# Point mutations in a minibinder against a bacterial DNA-binding protein

Target, a bacterial DNA-binding protein or one domain of it: MTKADVVNIIANATGLTKVETEAVVNGFISTIRDALKEGNGIEIRGFGTFKVREKRPRVARNPRTGEKVNIPNKFVPIFKPSKELKNLVDNQHKRL

Starting minibinder, 84 residues: SMERFIKNLAEDPNAEENVREAGKKLLEAYRSYMRNPYGMRSIFIELRDEALSLFLSTSNPQSKIVLTLLLLAAAELAKRAPKS

Predicted structure:
Amino acid sequence: MTKADVVNIIANATGLTKVETEAVVNGFISTIRDALKEGNGIEIRGFGTFKVREKRPRVARNPRTGEKVNIPNKFVPIFKPSKELKNLVDNQHKRL
Amino acid sequence: SMERFIKNLAEDPNAEENVREAGKKLLEAYRSYMRNPYGMRSIFIELRDEALSLFLSTSNPQSKIVLTLLLLAAAELAKRAPKS
Repeated sequence: MTKADVVNIIANATGLTKVETEAVVNGFISTIRDALKEGNGIEIRGFGTFKVREKRPRVARNPRTGEKVNIPNKFVPIFKPSKELKNLVDNQHKRL
Repeated sequence: SMERFIKNLAEDPNAEENVREAGKKLLEAYRSYMRNPYGMRSIFIELRDEALSLFLSTSNPQSKIVLTLLLLAAAELAKRAPKS
């Protein structure tokens, strides 16, 4: 499923034009992207939270030489699903 | 549920007050629709257009997200509501 498919589904459900719907979908995506870029989280209750997580610096060993290597910190975007979303997915995929 | 979805949007503490007020209007309209759906289409259209206007005028990211979801909910309800 592509972004274009998502736009078509939403346009059909809402009665908005495809052009209007695409603008709304693009605005939603860019709002989340720009918030994460600034270090701000976005919570959508019942769905999940978009946020930035720091991966702390750590020491590892070079597997070829055995020498200690300092791995610096890293900032990554993450999505933390809500309990409701996790349960919905799990229940749908169970055999029963 | 649609009611819980709208309620969560109307009560988002990180959104601006006028955005929470728009959410409360949609919540009240939804509850009225559930009691009697006739005559509600035009009300949902008005609330959709209000959410769009607020979206275009705010720079608050959480408000933009809430308004997007309010806009889409109002548009869907307008389509579901009977024409008469």

The site combines a largely hydrophobic helical face of the target (V24, G27, F28, T31, I32) with a neighboring strand (I42, E43, I44). Target R45 lies just past that strand, and target N12 to L16 form a helix end and loop at another edge. The binder engages mainly through helix 4, with additional contacts from helix 1.

All structures are modeled, and every outcome is a prediction drawn from them rather than a measurement. Each candidate is compared with the parent sequence, the best design at that point.

## A75->L

A75->L, in binder helix 4, ranks far worse than the parent sequence. The alanine rests against target T14, whereas the leucine candidate has no reliable bound arrangement. A branched side chain may need more room than this helix end offers.

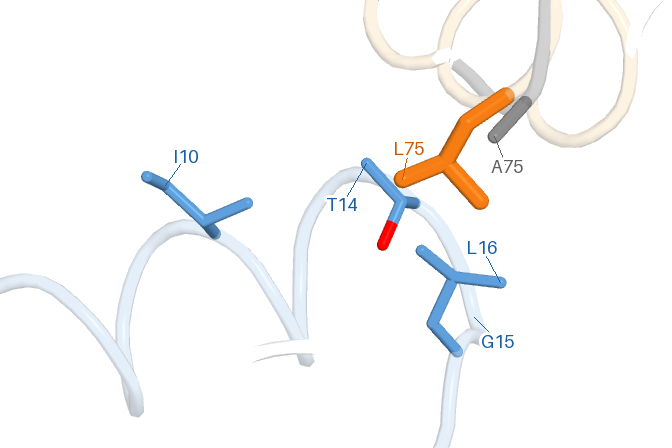
A75->L laid onto the parent pose near target I10, T14, G15 and L16, with the old side chain gray, the new one orange and target residues blue. In every panel, a dashed line is a polar contact in that particular model; the description keeps to bonds found in a majority of the models.

## A75->M

A75->M is also predicted to be severely damaging. With methionine replacing the methyl group that meets target T14, the binder cannot be placed with confidence. Methionine is more flexible than leucine, which suggests that size matters more than branching.

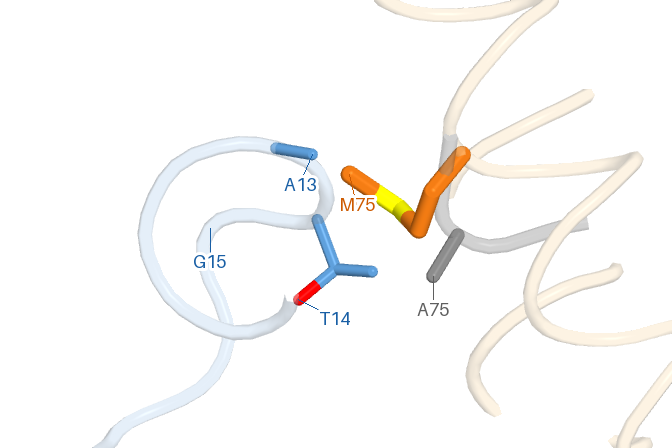
A75->M beside target A13, T14 and G15.

## N8->M

In binder helix 1, N8->M ranks far lower. Asparagine lies against target R45, and the methionine candidate yields no dependable complex. A polar amide plausibly suits the surroundings of a charged arginine better than a longer, nonpolar chain does.

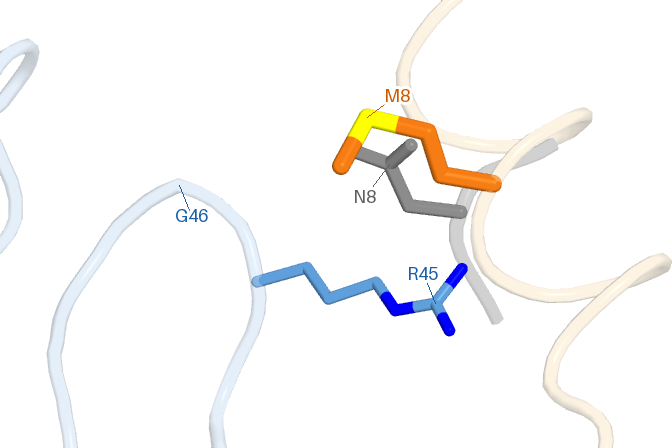
N8->M near target R45 and G46.

## L71->V

The helix 4 mutation L71->V is predicted to be harmful. Leucine only grazes target L16 and V24, and the shorter valine keeps no consistent contact. Even this light hydrophobic coverage appears to count, and the parent sequence retains L71.

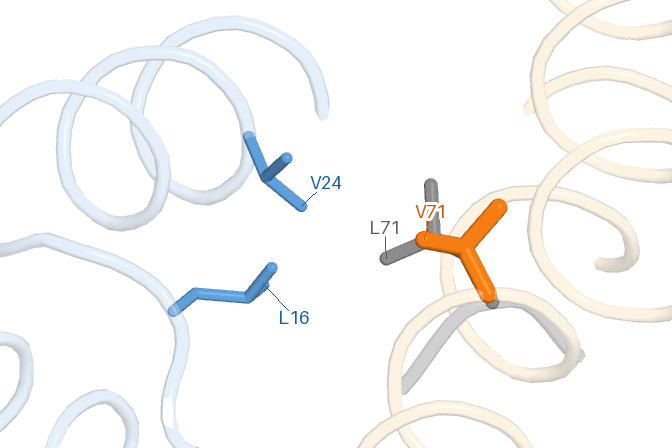
L71->V with target L16 and V24.

## D12->H

D12->H, in a binder loop, ranks far worse. Aspartate makes only marginal contact with target E43, yet histidine leaves the docking uncertain. So faint a contact does not explain the size of the loss.

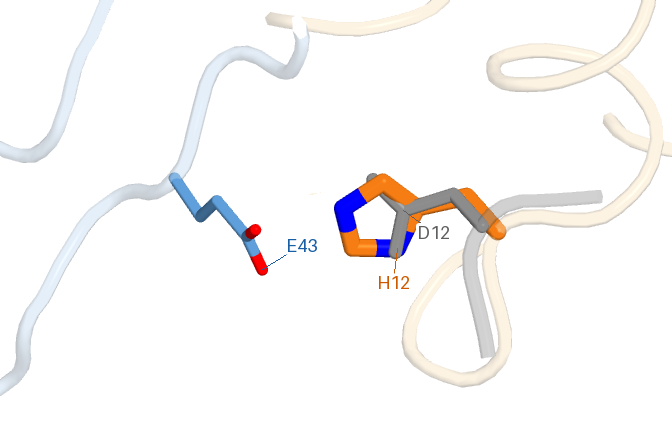
D12->H next to target E43.

## D12->K

At the same position, D12->K is predicted to be very harmful. Lysine could in principle pair with target E43, which the aspartate just brushes, but no convincing complex emerges. Both replacements may remove something aspartate provides within the binder, such as support for the loop's shape.

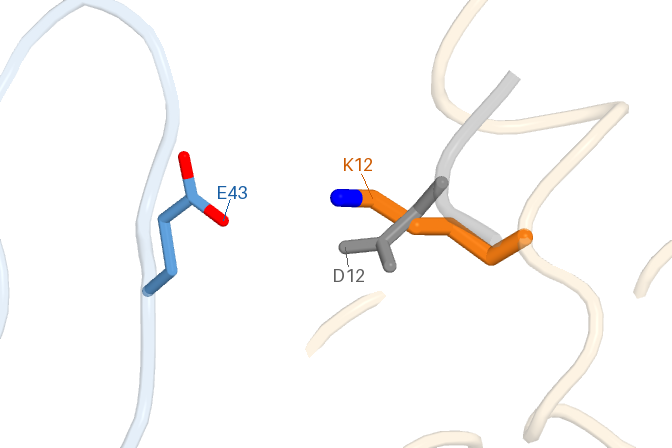
D12->K next to target E43.

## A75->Q

The A75->Q candidate ranks far lower than the parent sequence. Alanine's packing against target T14 gives way to an unresolved binding mode. Polar glutamine fares like nonpolar leucine and methionine, again pointing to bulk as the likely problem.

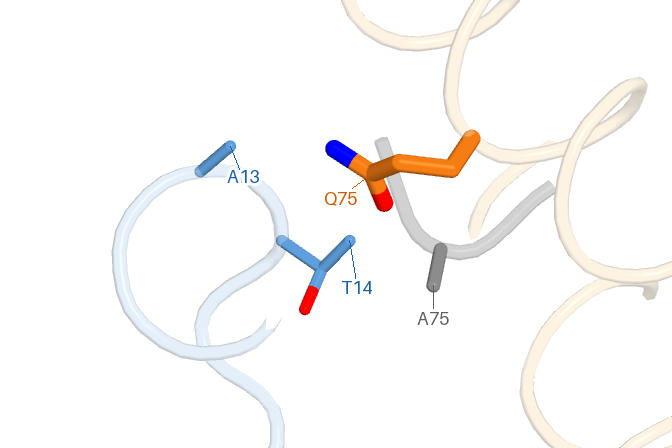
A75->Q beside target A13 and T14.

## F55->Y

F55->Y, in binder helix 3, is predicted to be highly advantageous. Phenylalanine has no persistent contact with the target, while tyrosine lightly touches target G27 and T31. The added hydroxyl extends the side chain and may suit the partly polar surface at T31, although these light contacts hardly account for so large a gain. This candidate becomes the parent sequence.

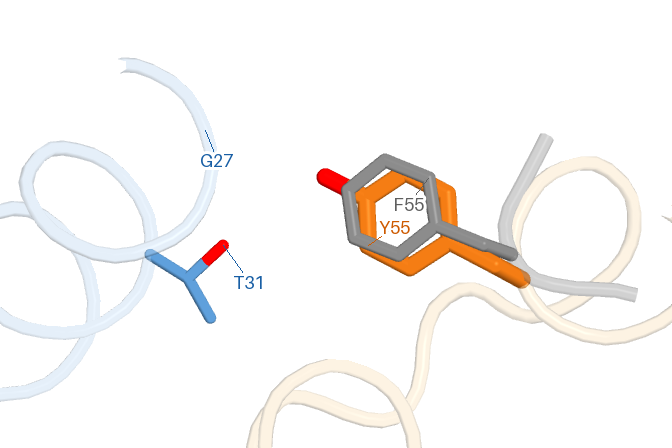
F55->Y with target G27 and T31.

## Q62->F

Against the new parent sequence, Q62->F in helix 4 ranks far worse. Glutamine forms a hydrogen bond to the backbone of target E43, and with phenylalanine the binder finds no well-defined position. An aromatic ring cannot replace that bond and may leave a polar group on the strand without a partner.

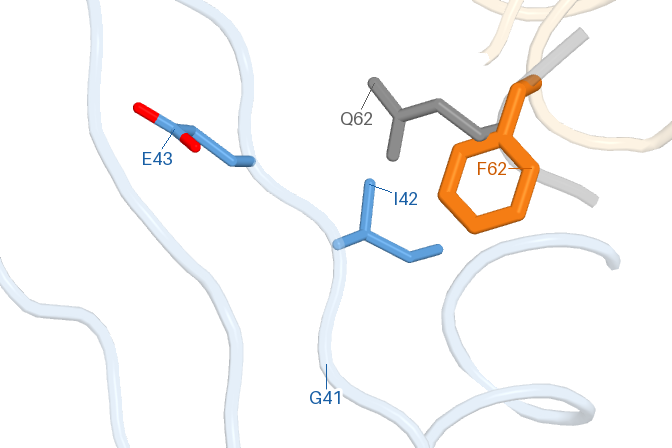
Q62->F alongside target G41, I42 and E43.

## I65->F

I65->F is predicted to be strongly damaging. This helix 4 isoleucine nestles among target F28, T31, I32, I42 and I44, where helix and strand meet. The phenylalanine candidate gives no trustworthy pose, probably because a wide, rigid ring does not fit a hollow that accommodates a compact aliphatic chain.

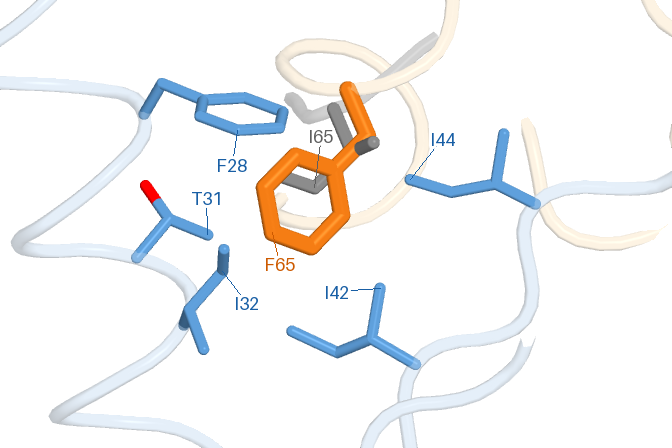
I65->F among target F28, T31, I32, I42 and I44.

## K79->H

K79->H, near the end of helix 4, ranks higher. Lysine hydrogen-bonds to the backbone of target N12 and leans on target T14. Histidine preserves both interactions and extends the packing to target A13 and G15, while binder A75 gains contact with target L16. The flat, polar ring seems to cover this helix end better than a flexible chain. H79 joins Y55 in the parent sequence.

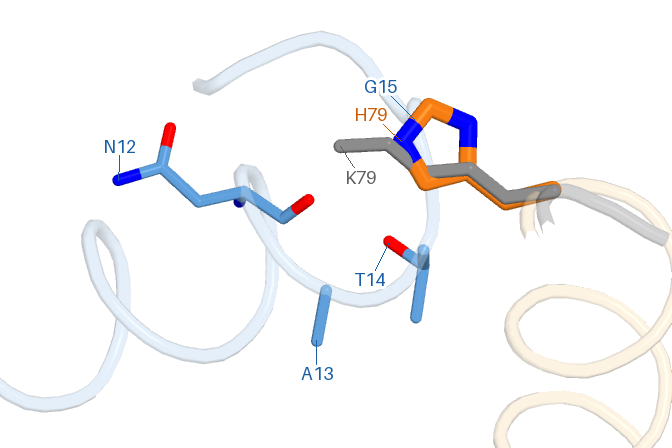
K79->H against target N12, A13, T14 and G15.

## N14->A

The binder loop mutation N14->A is predicted to be tolerated, ranking about level with the parent sequence. Asparagine hydrogen-bonds to target E43, and alanine has no lasting contact. The bond therefore appears dispensable, perhaps because water readily substitutes for it. The mutation is not carried forward.

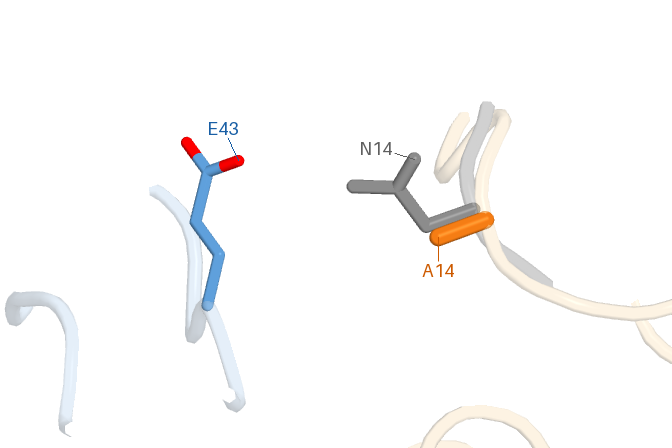
N14->A near target E43.

## Q62->T

Q62->T ranks far lower. The binding geometry becomes uncertain once the glutamine that bonds to the target E43 backbone is replaced. Threonine can form hydrogen bonds, but it is shorter and branched. Together with the phenylalanine result, this suggests that the position needs both polarity and reach.

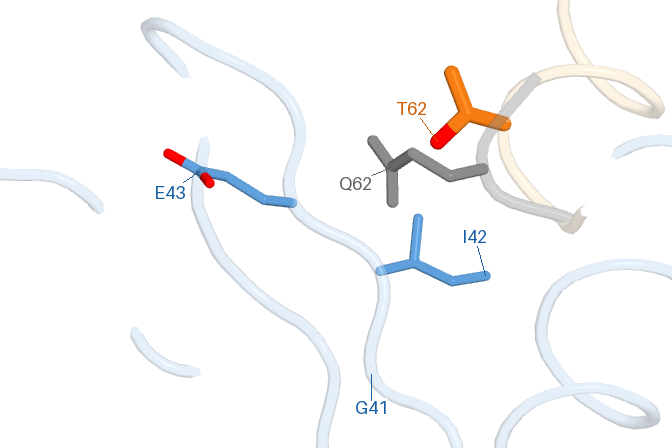
Q62->T alongside target G41, I42 and E43.

## L69->F

With L69->F in helix 4, the design ranks worse. Leucine sits against target F28, and phenylalanine keeps that contact while also reaching target I44. The contacts alone do not explain the decline, though the ring might crowd binder I65, which uses the same target residues. L69 is kept.

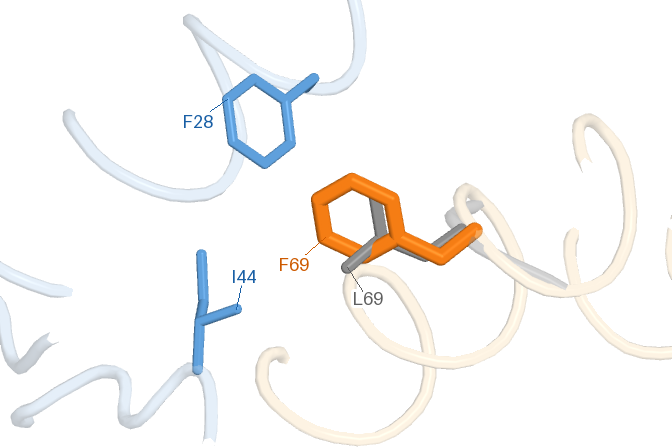
L69->F with target F28 and I44.

## A75->H

A75->H is predicted to be highly damaging. In the current parent sequence, alanine fits against both target T14 and L16, and histidine leaves no credible docked model. The ring that is favored at binder position 79 is apparently too large one helical turn away, consistent with the other replacements of A75.

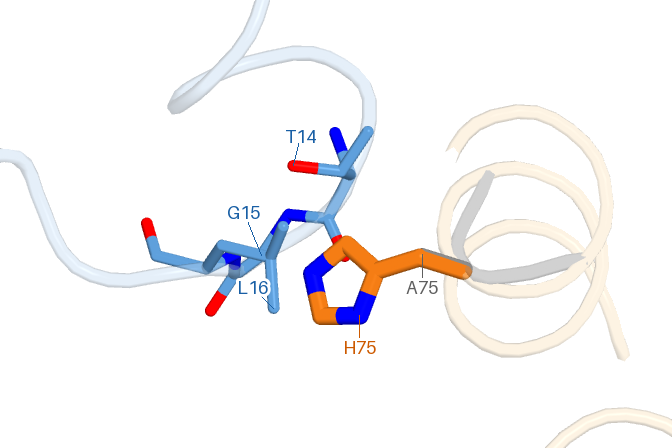
A75->H laid onto the parent pose near target T14, G15 and L16.

## T68->I

T68->I, in the middle of helix 4, is predicted to be helpful. Threonine contacts target F28, while isoleucine covers both G27 and F28. Isoleucine keeps the branched shape but exchanges the hydroxyl for a larger nonpolar group, which plausibly suits the aromatic ring and the space left open by glycine. The mutation is carried forward.

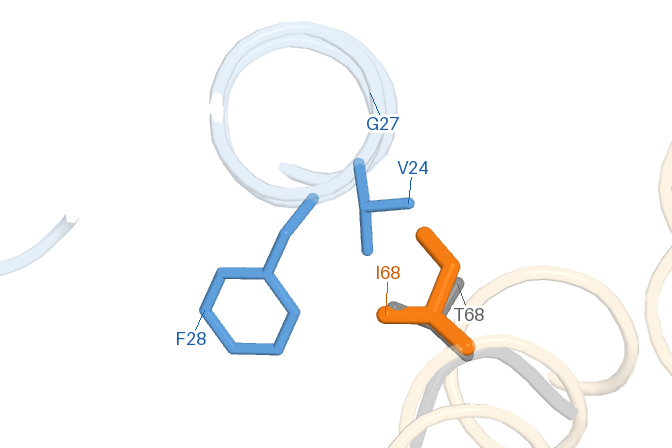
T68->I facing target V24, G27 and F28.

## Resulting design

The best-ranked sequence overall: SMERFIKNLAEDPNAEENVREAGKKLLEAYRSYMRNPYGMRSIFIELRDEALSLYLSTSNPQSKIVLILLLLAAAELAHRAPKS

This design carries F55->Y/T68->I/K79->H, ranks far better than the start, and has a confidently predicted interface. Helix 4 runs from the target strand, across the hydrophobic face, to the helix end around target T14. Near its beginning, binder P61 meets target A35 and binder K64 meets target T31. Outside that helix, binder N8 and P13 rest against target R45.

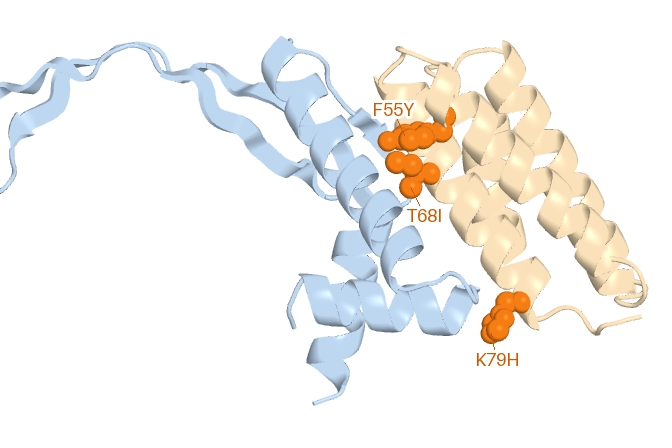
The whole final complex, with the target pale blue, the binder pale orange and the side chains of F55->Y/T68->I/K79->H as orange spheres.

## What the target favors in a binder

The predictions favor a helix with an aliphatic center and a hydrogen bond to the target backbone near each end. In the center, binder I65 fills the hollow between target helix and strand, I68 covers target G27 and F28, and L72 meets target V24. At one end, binder Q62 offers a long polar side chain to target E43. At the other, binder H79 bonds to target N12 and lies across the adjoining residues.

Binder position 75 is best kept as alanine, since every larger residue tried against target T14 ranks far lower. At the periphery, the models prefer tyrosine to phenylalanine at binder position 55 and leucine to valine at 71. They also favor retaining binder N8 and D12, whereas binder N14 can give up its hydrogen bond with little predicted effect.

The predictions argue against bulk at 75, phenylalanine at 65 or 69, and a short or nonpolar side chain at 62. Neither an extra contact, as with L69->F, nor an apparent charge match, as with D12->K, is enough to ensure better predicted binding.